# Antibody mutations against a bacterial cold shock domain

The antibody Fv covers a face of a bacterial cold shock domain-containing protein where aromatic side chains lie exposed on β-strands, bordered by charged residues and loops.

Target: MKKGVVKEYDSSKGFGFITGQNNEDYFVHVSGLRQHLQSRGLRAGQSVSFDVDFGMKGDKAINVKVD

Starting Fv: VH: QVQLVQSGAEVKKPGSSVKVSCKASGGIDAMYIISWVRQAPGQGLEWMGWILFHYGFPNYAQKFQGRVIITADESSNTAYMELNSLKSEDTAVYYCAKAFVEKESEKSNRLLFIPDIWGQGTMVTVSS VL: DIVLTQTPLSLPVSLGDQASISCRSSQSHVNSDGNNVVHWYLQKPGQSPKLLIYKNSKRHSGVPDRFSGSGSGTDFTLKISRVEAEDLGVYFCSQEDPKPAITFGAGTKLELK

The two are predicted to dock like this:
Amino acid sequence: MKKGVVKEYDSSKGFGFITGQNNEDYFVHVSGLRQHLQSRGLRAGQSVSFDVDFGMKGDKAINVKVD
Amino acid sequence: QVQLVQSGAEVKKPGSSVKVSCKASGGIDAMYIISWVRQAPGQGLEWMGWILFHYGFPNYAQKFQGRVIITADESSNTAYMELNSLKSEDTAVYYCAKAFVEKESEKSNRLLFIPDIWGQGTMVTVSS
Amino acid sequence: DIVLTQTPLSLPVSLGDQASISCRSSQSHVNSDGNNVVHWYLQKPGQSPKLLIYKNSKRHSGVPDRFSGSGSGTDFTLKISRVEAEDLGVYFCSQEDPKPAITFGAGTKLELK
Repeated sequence: MKKGVVKEYDSSKGFGFITGQNNEDYFVHVSGLRQHLQSRGLRAGQSVSFDVDFGMKGDKAINVKVD
Repeated sequence: QVQLVQSGAEVKKPGSSVKVSCKASGGIDAMYIISWVRQAPGQGLEWMGWILFHYGFPNYAQKFQGRVIITADESSNTAYMELNSLKSEDTAVYYCAKAFVEKESEKSNRLLFIPDIWGQGTMVTVSS
Repeated sequence: DIVLTQTPLSLPVSLGDQASISCRSSQSHVNSDGNNVVHWYLQKPGQSPKLLIYKNSKRHSGVPDRFSGSGSGTDFTLKISRVEAEDLGVYFCSQEDPKPAITFGAGTKLELK
């Protein structure tokens, strides 16, 4: 798992971005959060751990948990 | 520079379906949100839904939930809107639009999708 | 559901006039700065809508400075300081509500007397 900090997350739209330790931003959708987090969402500044699902544009964060 | 080119006009019978395409050209990496908006003759604009283009996560206006399917094909840079069970009230020009993202305010976690690049529109006529 | 009510529905003008178009939201979704977020579009005959003003008062790229937006709470205004022929058409306000839906006003037609 990689580590990062939540940059922004819109709970009404169900998406946001996580800044990884490499200073790259990873897209996160609510379906990529671990199930117990999906109703609460994320908040800017939270420390998170996540796996990367490789995509065409930039990788997306999946299996996201709050540390 | 993103440009959106839509498929041509269609004439459909009630009960059928239509699938409108919206092909993007130019800078693909900046394009995350495609919104669909329709306009019946002589009427205002009606939002139908949006899709996170590169991730395939659609969201639909409640009025269209169950009748509309919005998809994206990243390999062809094309978004699609399919409207099922057509009625005469569905006669309209259908627009796709790329939205840019802005924070609602400095203190808000909400993001706004603001359509700024519009396709030319696709007239769909539903008649028997 | 948020309803945007535009007034007037038709605004006849002479070229060079100042024009003012009102948009009222049925509910206030005031941000931390005390403003609802309203956007303004112009649709000329036979054309797609064009973004003019976003987030109440921000002019989109390429929009002349004779266009300005203002307002707060539930009441928002688009002003044109000196109407030109290219400004004729239908103006729409829009707002995004918290359950991500875009709502449009019914439009205000700016037309020659």

Structures here are modelled, and every effect on binding is a computed judgment, not a measurement. Numbering runs sequentially along each chain, and residues without a heavy-chain or light-chain label belong to the target. Each mutant is built on and compared with the incumbent, the best design so far.

## Heavy-chain proline 58 to threonine

Problem: Is this mutation's predicted effect on affinity enhancing, neutral or detrimental?

Solution: Enhancing, and the mutant becomes the incumbent. Neither residue at this CDR-H2 position steadily touches the target, so contacts do not explain the gain.

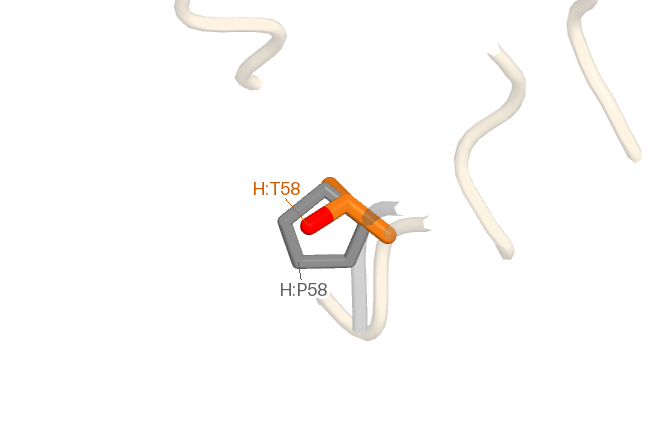
Heavy-chain proline 58 to threonine, with the old side chain gray, the new orange, and no target residue (blue in other close-ups) near enough to draw. In every panel, a dashed line is a polar contact in that particular model; a bond that most other predictions lack is treated as absent in the text.

## Heavy-chain lysine 103 to tryptophan

Problem: Could this mutation boost binding?

Solution: No, predicted binding falls. In CDR-H3, tryptophan packs against Glu8, which lysine only grazes, but gives up a charge that complements it. Heavy-chain Leu52 gains Phe15, while heavy-chain Met31, Tyr55 and Leu111 lose Phe27, Lys60 and Glu8, respectively. The bulky ring may unsettle the fit.

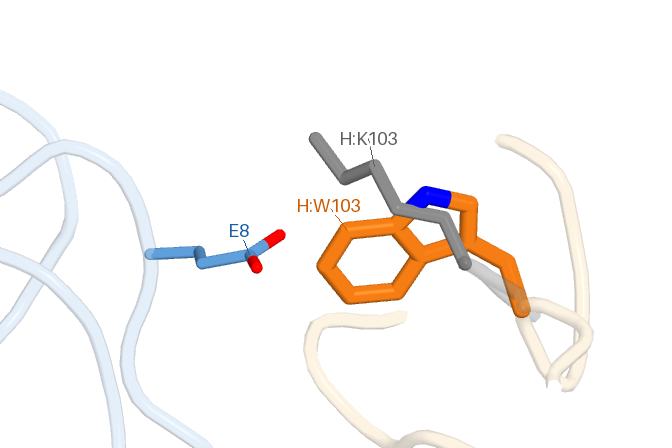
Heavy-chain lysine 103 to tryptophan, with Glu8.

## Heavy-chain tyrosine 55 to leucine

Problem: Would I regret ordering this mutant?

Solution: Probably; predicted binding is far worse. The CDR-H2 tyrosine rests against Phe27 and Lys60, whereas the mutant cannot be placed reliably. A polar-tipped ring may suit this aromatic and charged pair better than leucine does.

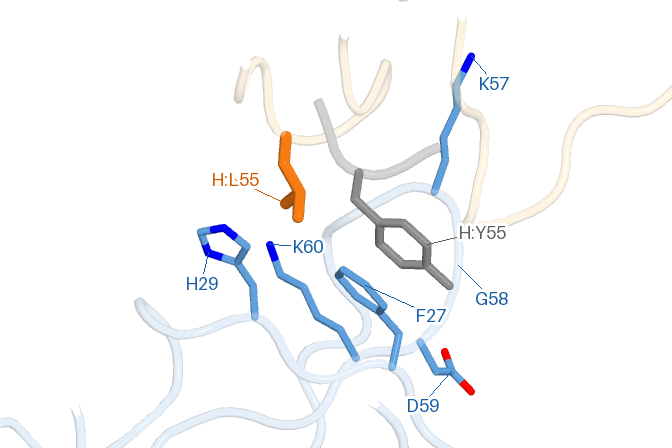
Heavy-chain tyrosine 55 to leucine, with Phe27, His29 and Lys60.

## Heavy-chain phenylalanine 113 to tryptophan

Problem: Does this mutation reduce affinity?

Solution: Yes, predicted affinity drops sharply. The CDR-H3 phenylalanine fits against Lys13 and Phe15, but tryptophan yields no dependable complex, suggesting limited room.

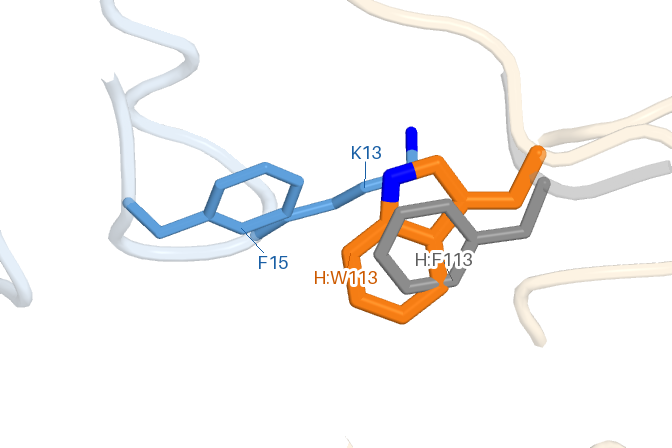
Heavy-chain phenylalanine 113 to tryptophan, with Lys13 and Phe15.

## Heavy-chain histidine 54 to phenylalanine and phenylalanine 113 to leucine

Problem: Would this mutant bind better or worse than the incumbent?

Solution: Better, by prediction, and both mutations carry forward. In CDR-H2, phenylalanine lies against Lys57, which histidine only brushes, plausibly covering its hydrocarbon stem. The smaller leucine keeps Lys13 and Phe15, and heavy-chain Leu52 gains Phe15. Neither mutation can be credited alone.

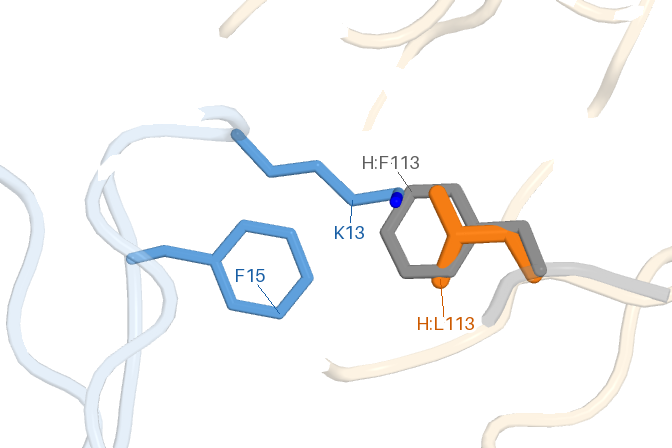
Heavy-chain phenylalanine 113 to leucine, with Lys13 and Phe15.

## Light-chain glycine 34 to asparagine

Problem: Does this substitution lower affinity?

Solution: No, predicted affinity stays about level, and the incumbent stands. This CDR-L1 position makes no lasting target contact with either residue.

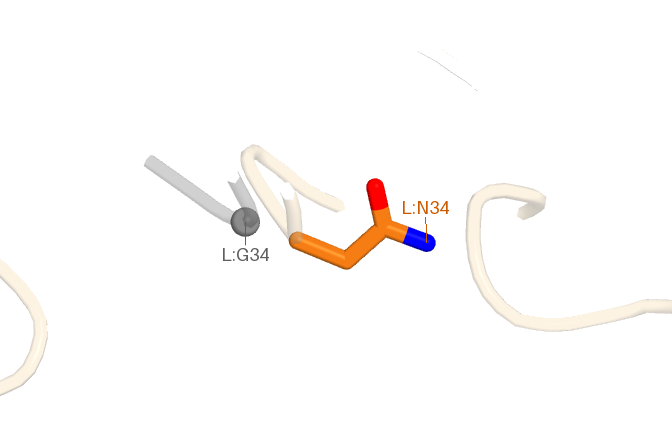
Light-chain glycine 34 to asparagine, with no target residue near enough to draw.

## Heavy-chain methionine 31 to arginine and light-chain lysine 99 to glycine

Problem: Is this pair enhancing, neutral or detrimental?

Solution: Neutral in the prediction, so neither is kept. The CDR-H1 methionine touches Phe15, Phe17 and Phe27; arginine retains only Phe17 but forms a salt bridge with Asp25, perhaps an even trade. In CDR-L3, glycine grazes Lys13, where lysine has no steady contact.

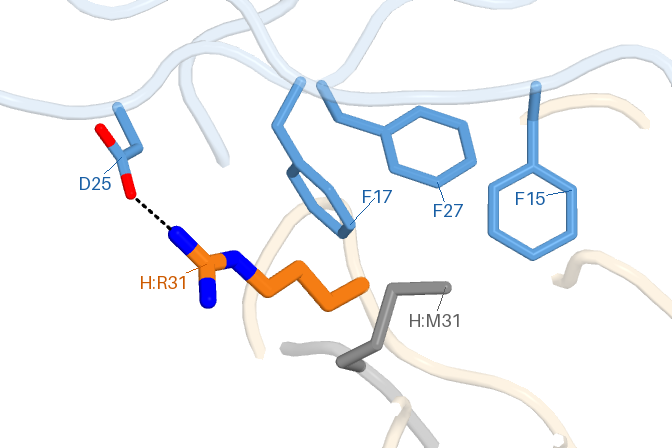
Heavy-chain methionine 31 to arginine, with Phe15, Phe17, Asp25 and Phe27.

## Heavy-chain phenylalanine 57 to leucine and light-chain proline 100 to glycine

Problem: Could these mutations strengthen binding?

Solution: No, computed binding stays about the same, and the incumbent remains. The CDR-H2 phenylalanine packs against Phe27 and His29; leucine merely brushes His29 and Lys13. The CDR-L3 glycine newly grazes Lys13.

Heavy-chain Trp50 loses Lys13 and heavy-chain Leu52 loses Phe15. Possibly compensating, heavy-chain Tyr55 reaches His29, and backbone hydrogen bonds join heavy-chain Ala30 to Lys57 and light-chain Pro98 to Lys13.

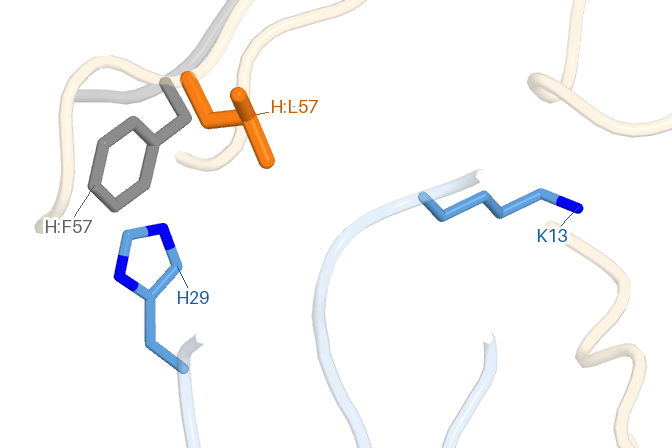
Heavy-chain phenylalanine 57 to leucine, with Lys13 and His29, the old binder overlaid on the new pose.

## Heavy-chain alanine 30 to serine, lysine 103 to tyrosine and leucine 111 to asparagine

Problem: Would I regret ordering this mutant?

Solution: Probably; it is predicted to bind far worse, with no trustworthy pose. In the incumbent, the alanine touches Lys57 and the lysine skims Glu8. The CDR-H3 leucine covers Glu8, Asp10, Phe15 and Phe17, while its backbone hydrogen-bonds to Asp10 and Lys13. Polar asparagine may suit those rings poorly, though any of the mutations could contribute.

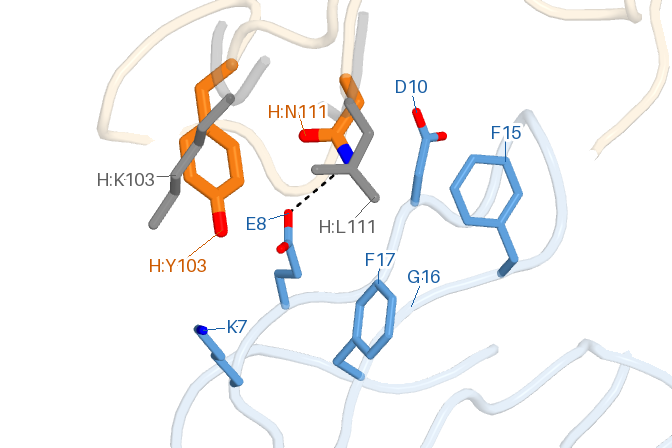
Heavy-chain leucine 111 to asparagine and lysine 103 to tyrosine, with Glu8, Asp10, Phe15 and Phe17.

## Heavy-chain leucine 52 to methionine and leucine 113 to tyrosine

Problem: Does this pair reduce affinity?

Solution: Yes, predicted affinity falls steeply, and no reliable pose emerges. Both leucines contact Phe15, with the first also reaching Phe27 and the second Lys13. Tyrosine may crowd its site as tryptophan seems to, but methionine's share is unresolved.

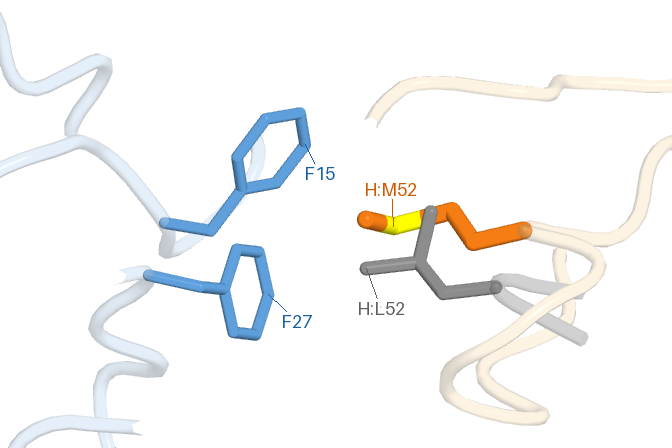
Heavy-chain leucine 52 to methionine, with Phe15 and Phe27.

## Heavy-chain tyrosine 55 to phenylalanine and lysine 103 to valine, and light-chain glutamate 96 to isoleucine

Problem: Would this mutant bind better or worse than the incumbent?

Solution: Far worse, as modelled. Phenylalanine keeps Phe27 and Lys60 and adds His29, valine packs against Glu8, and heavy-chain Ile28 and Ala30 make new contacts with Lys57. However, isoleucine removes the CDR-L3 salt bridge to Lys13. Extra packing apparently cannot replace the lost charges or hydroxyl.

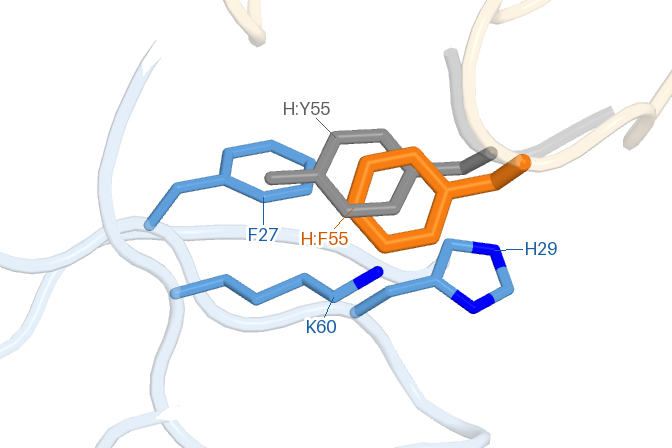
Heavy-chain tyrosine 55 to phenylalanine, with Phe27, His29 and Lys60, the old binder overlaid on the new pose.

## Heavy-chain phenylalanine 54 to leucine, asparagine 109 to phenylalanine and arginine 110 to lysine

Problem: Do these mutations lower affinity?

Solution: Yes, computed affinity declines. Leucine still touches Lys57. In CDR-H3, phenylalanine settles on Ala44 but loses asparagine's light contacts with Glu8, Tyr9 and Asp10. Lysine grazes Asp10, whereas arginine sits near the like-charged Lys13. These contacts reveal no clear cause.

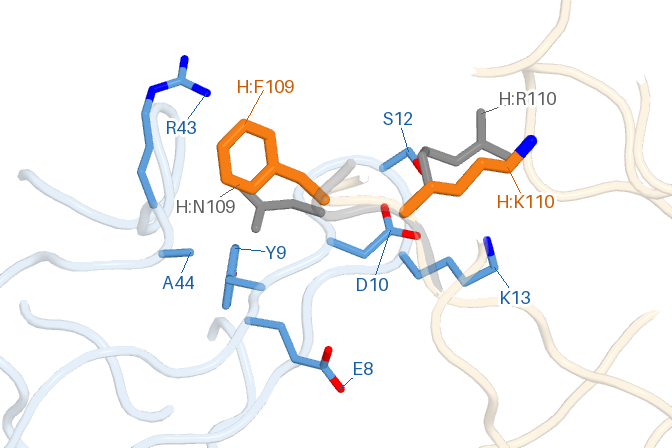
Heavy-chain asparagine 109 to phenylalanine and arginine 110 to lysine, with Glu8, Tyr9, Asp10, Lys13 and Ala44.

## Heavy-chain leucine 113 to glycine and light-chain glutamate 96 to aspartate

Problem: Is this pair enhancing, neutral or detrimental?

Solution: Strongly detrimental in the prediction. Aspartate preserves the salt bridge to Lys13, but glycine gives up leucine's packing against Lys13 and Phe15. The resulting gap is the likelier cause, though it is not tested alone.

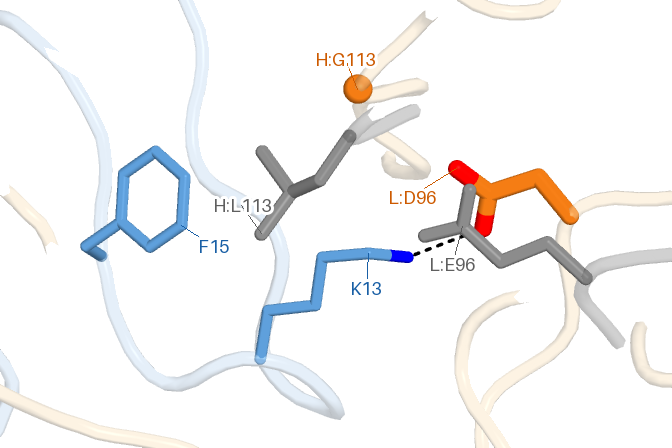
Heavy-chain leucine 113 to glycine and light-chain glutamate 96 to aspartate, with Lys13 and Phe15.

## Heavy-chain tyrosine 55 to histidine and leucine 113 to tyrosine

Problem: Could these mutations boost binding?

Solution: No, predicted binding is far weaker, and the pose is unreliable. Histidine shortens the side chain facing Phe27 and Lys60, while tyrosine enlarges the one facing Lys13 and Phe15. Either could spoil the fit.

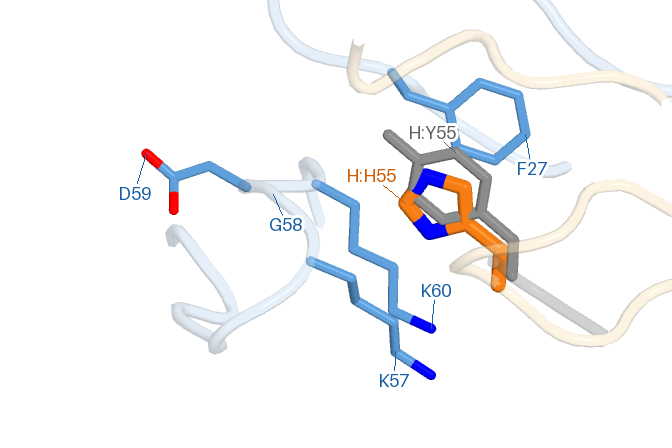
Heavy-chain tyrosine 55 to histidine, with Phe27 and Lys60.

## Heavy-chain leucine 52 to glycine and tyrosine 55 to aspartate

Problem: Would I regret ordering this mutant?

Solution: Probably; predicted binding worsens. Glycine abandons Phe15 and Phe27, and aspartate trades Phe27 and Lys60 for packing and a hydrogen bond with His29. The antibody shifts: heavy-chain Val101 gains Phe17, but heavy-chain Met31 loses Phe15 and Phe27, and heavy-chain Trp50 loses Lys13. Uncovering the aromatic patch plausibly explains the decline.

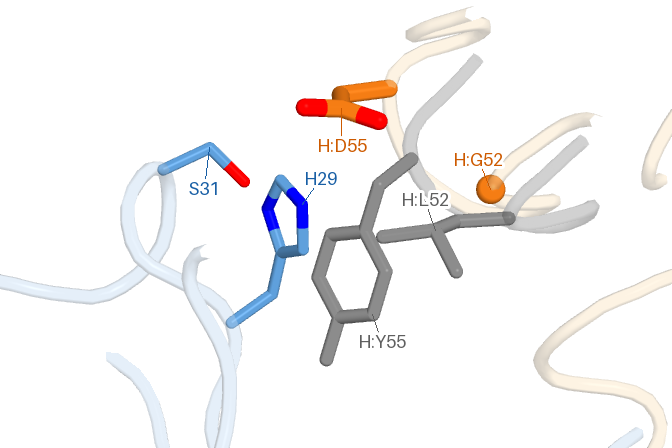
Heavy-chain tyrosine 55 to aspartate and leucine 52 to glycine, with His29 and Ser31, the old binder overlaid on the new pose.

## Heavy-chain tyrosine 55 to leucine and asparagine 59 to tyrosine

Problem: Does this pair reduce affinity?

Solution: Yes, modelled affinity decreases. Here leucine touches Phe27, His29 and Lys60, and the new CDR-H2 tyrosine hydrogen-bonds to the Lys13 backbone, which asparagine does not reach. Heavy-chain Ala30 gains a backbone bond to Lys57 and packing with Gly58, while heavy-chain Leu52 swaps Phe27 for His29. The additions apparently fail to make up for the original ring.

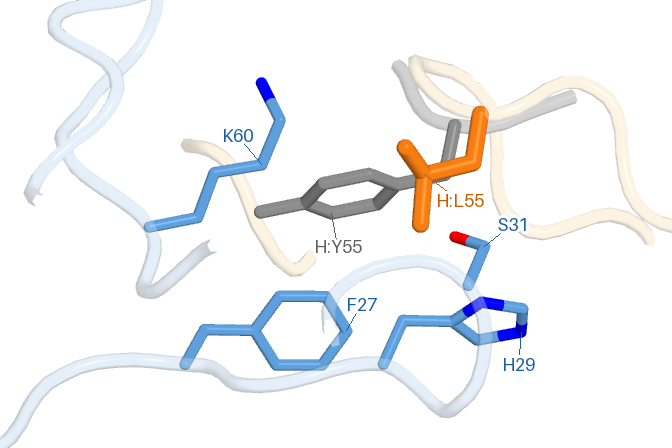
Heavy-chain tyrosine 55 to leucine, with Phe27, His29 and Lys60, the old binder overlaid on the new pose.

## Heavy-chain tyrosine 55 to glutamate and leucine 111 to asparagine

Problem: Would this mutant bind better or worse than the incumbent?

Solution: Far worse, by prediction. Glutamate touches Phe27 and His29 and forms a salt bridge with Lys60. Asparagine keeps the backbone bonds but loses Glu8 and Phe17. Heavy-chain Val101 gains Phe15, while heavy-chain Leu52 loses Phe27. Polar groups probably make poor covers for these rings.

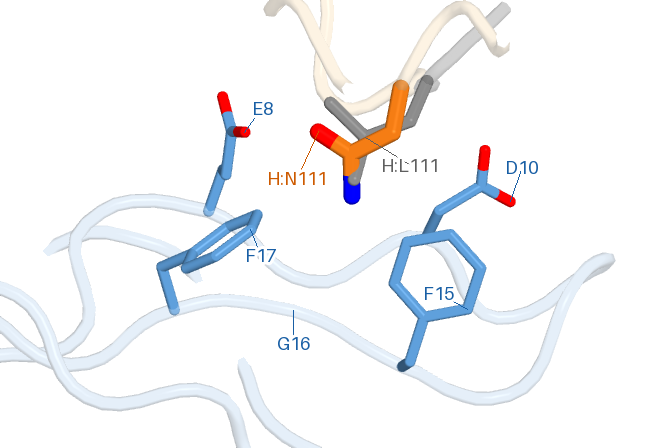
Heavy-chain leucine 111 to asparagine, with Glu8, Asp10, Phe15 and Phe17.

## Heavy-chain phenylalanine 54 to tyrosine, valine 101 to methionine and leucine 111 to phenylalanine

Problem: Do these mutations lower affinity?

Solution: No, predicted affinity rises, and all three are kept. Tyrosine stays against Lys57. In CDR-H3, methionine reaches Phe15 and Phe17, where valine has no steady contact. The new phenylalanine retains leucine's packing and backbone bonds and adds Gly16. Fuller coverage of the aromatic patch is a plausible reason, though no mutation is isolated.

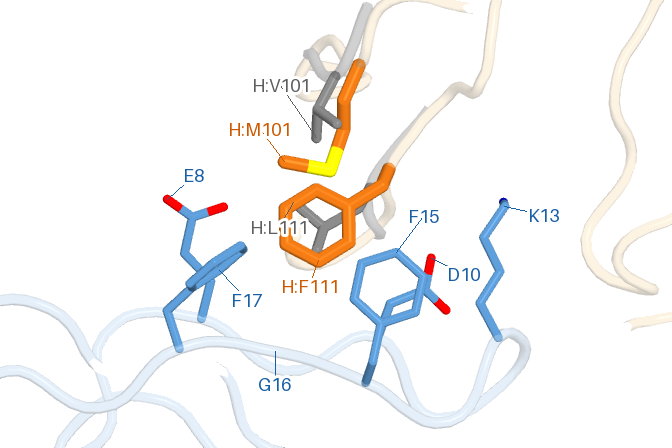
Heavy-chain leucine 111 to phenylalanine and valine 101 to methionine, with Glu8, Asp10, Phe15, Gly16 and Phe17.

## What the target wants from a binder

The best design carries heavy-chain Tyr54, Thr58, Met101, Phe111 and Leu113. It is predicted to bind far better than the start, with moderate confidence in its interface.

Final Fv: VH: QVQLVQSGAEVKKPGSSVKVSCKASGGIDAMYIISWVRQAPGQGLEWMGWILFYYGFTNYAQKFQGRVIITADESSNTAYMELNSLKSEDTAVYYCAKAFMEKESEKSNRFLLIPDIWGQGTMVTVSS VL: DIVLTQTPLSLPVSLGDQASISCRSSQSHVNSDGNNVVHWYLQKPGQSPKLLIYKNSKRHSGVPDRFSGSGSGTDFTLKISRVEAEDLGVYFCSQEDPKPAITFGAGTKLELK

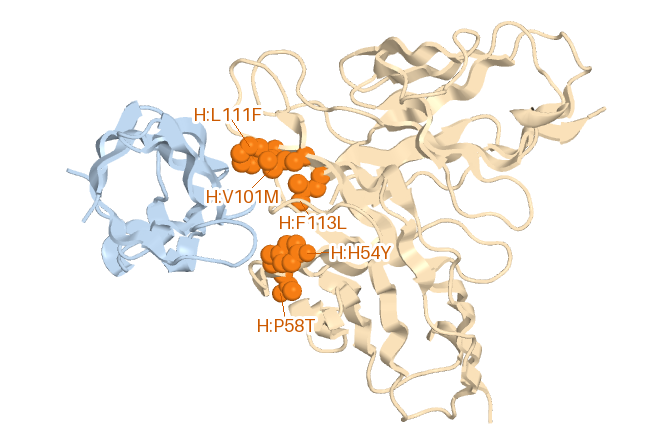
The final complex, with the target pale blue, the antibody pale orange and side chains that differ from the start as orange spheres.

The predictions favor hydrophobic coverage of Phe15, Phe17 and Phe27, supplied by heavy-chain Met31, Leu52, Phe57, Met101 and Phe111, the last also bonding through its backbone to Asp10 and Lys13. They favor an aromatic ring at heavy-chain 54 against Lys57, and tyrosine at heavy-chain 55 against Phe27 and Lys60. Around Lys13, they favor a medium-sized hydrophobic residue at heavy-chain 113 and the salt bridge from light-chain Glu96.

Although much of the evidence comes from combined mutations, the predictions argue against replacing heavy-chain Tyr55 or Lys103, putting tryptophan, tyrosine or glycine at heavy-chain 113, and placing small polar side chains over the aromatic patch.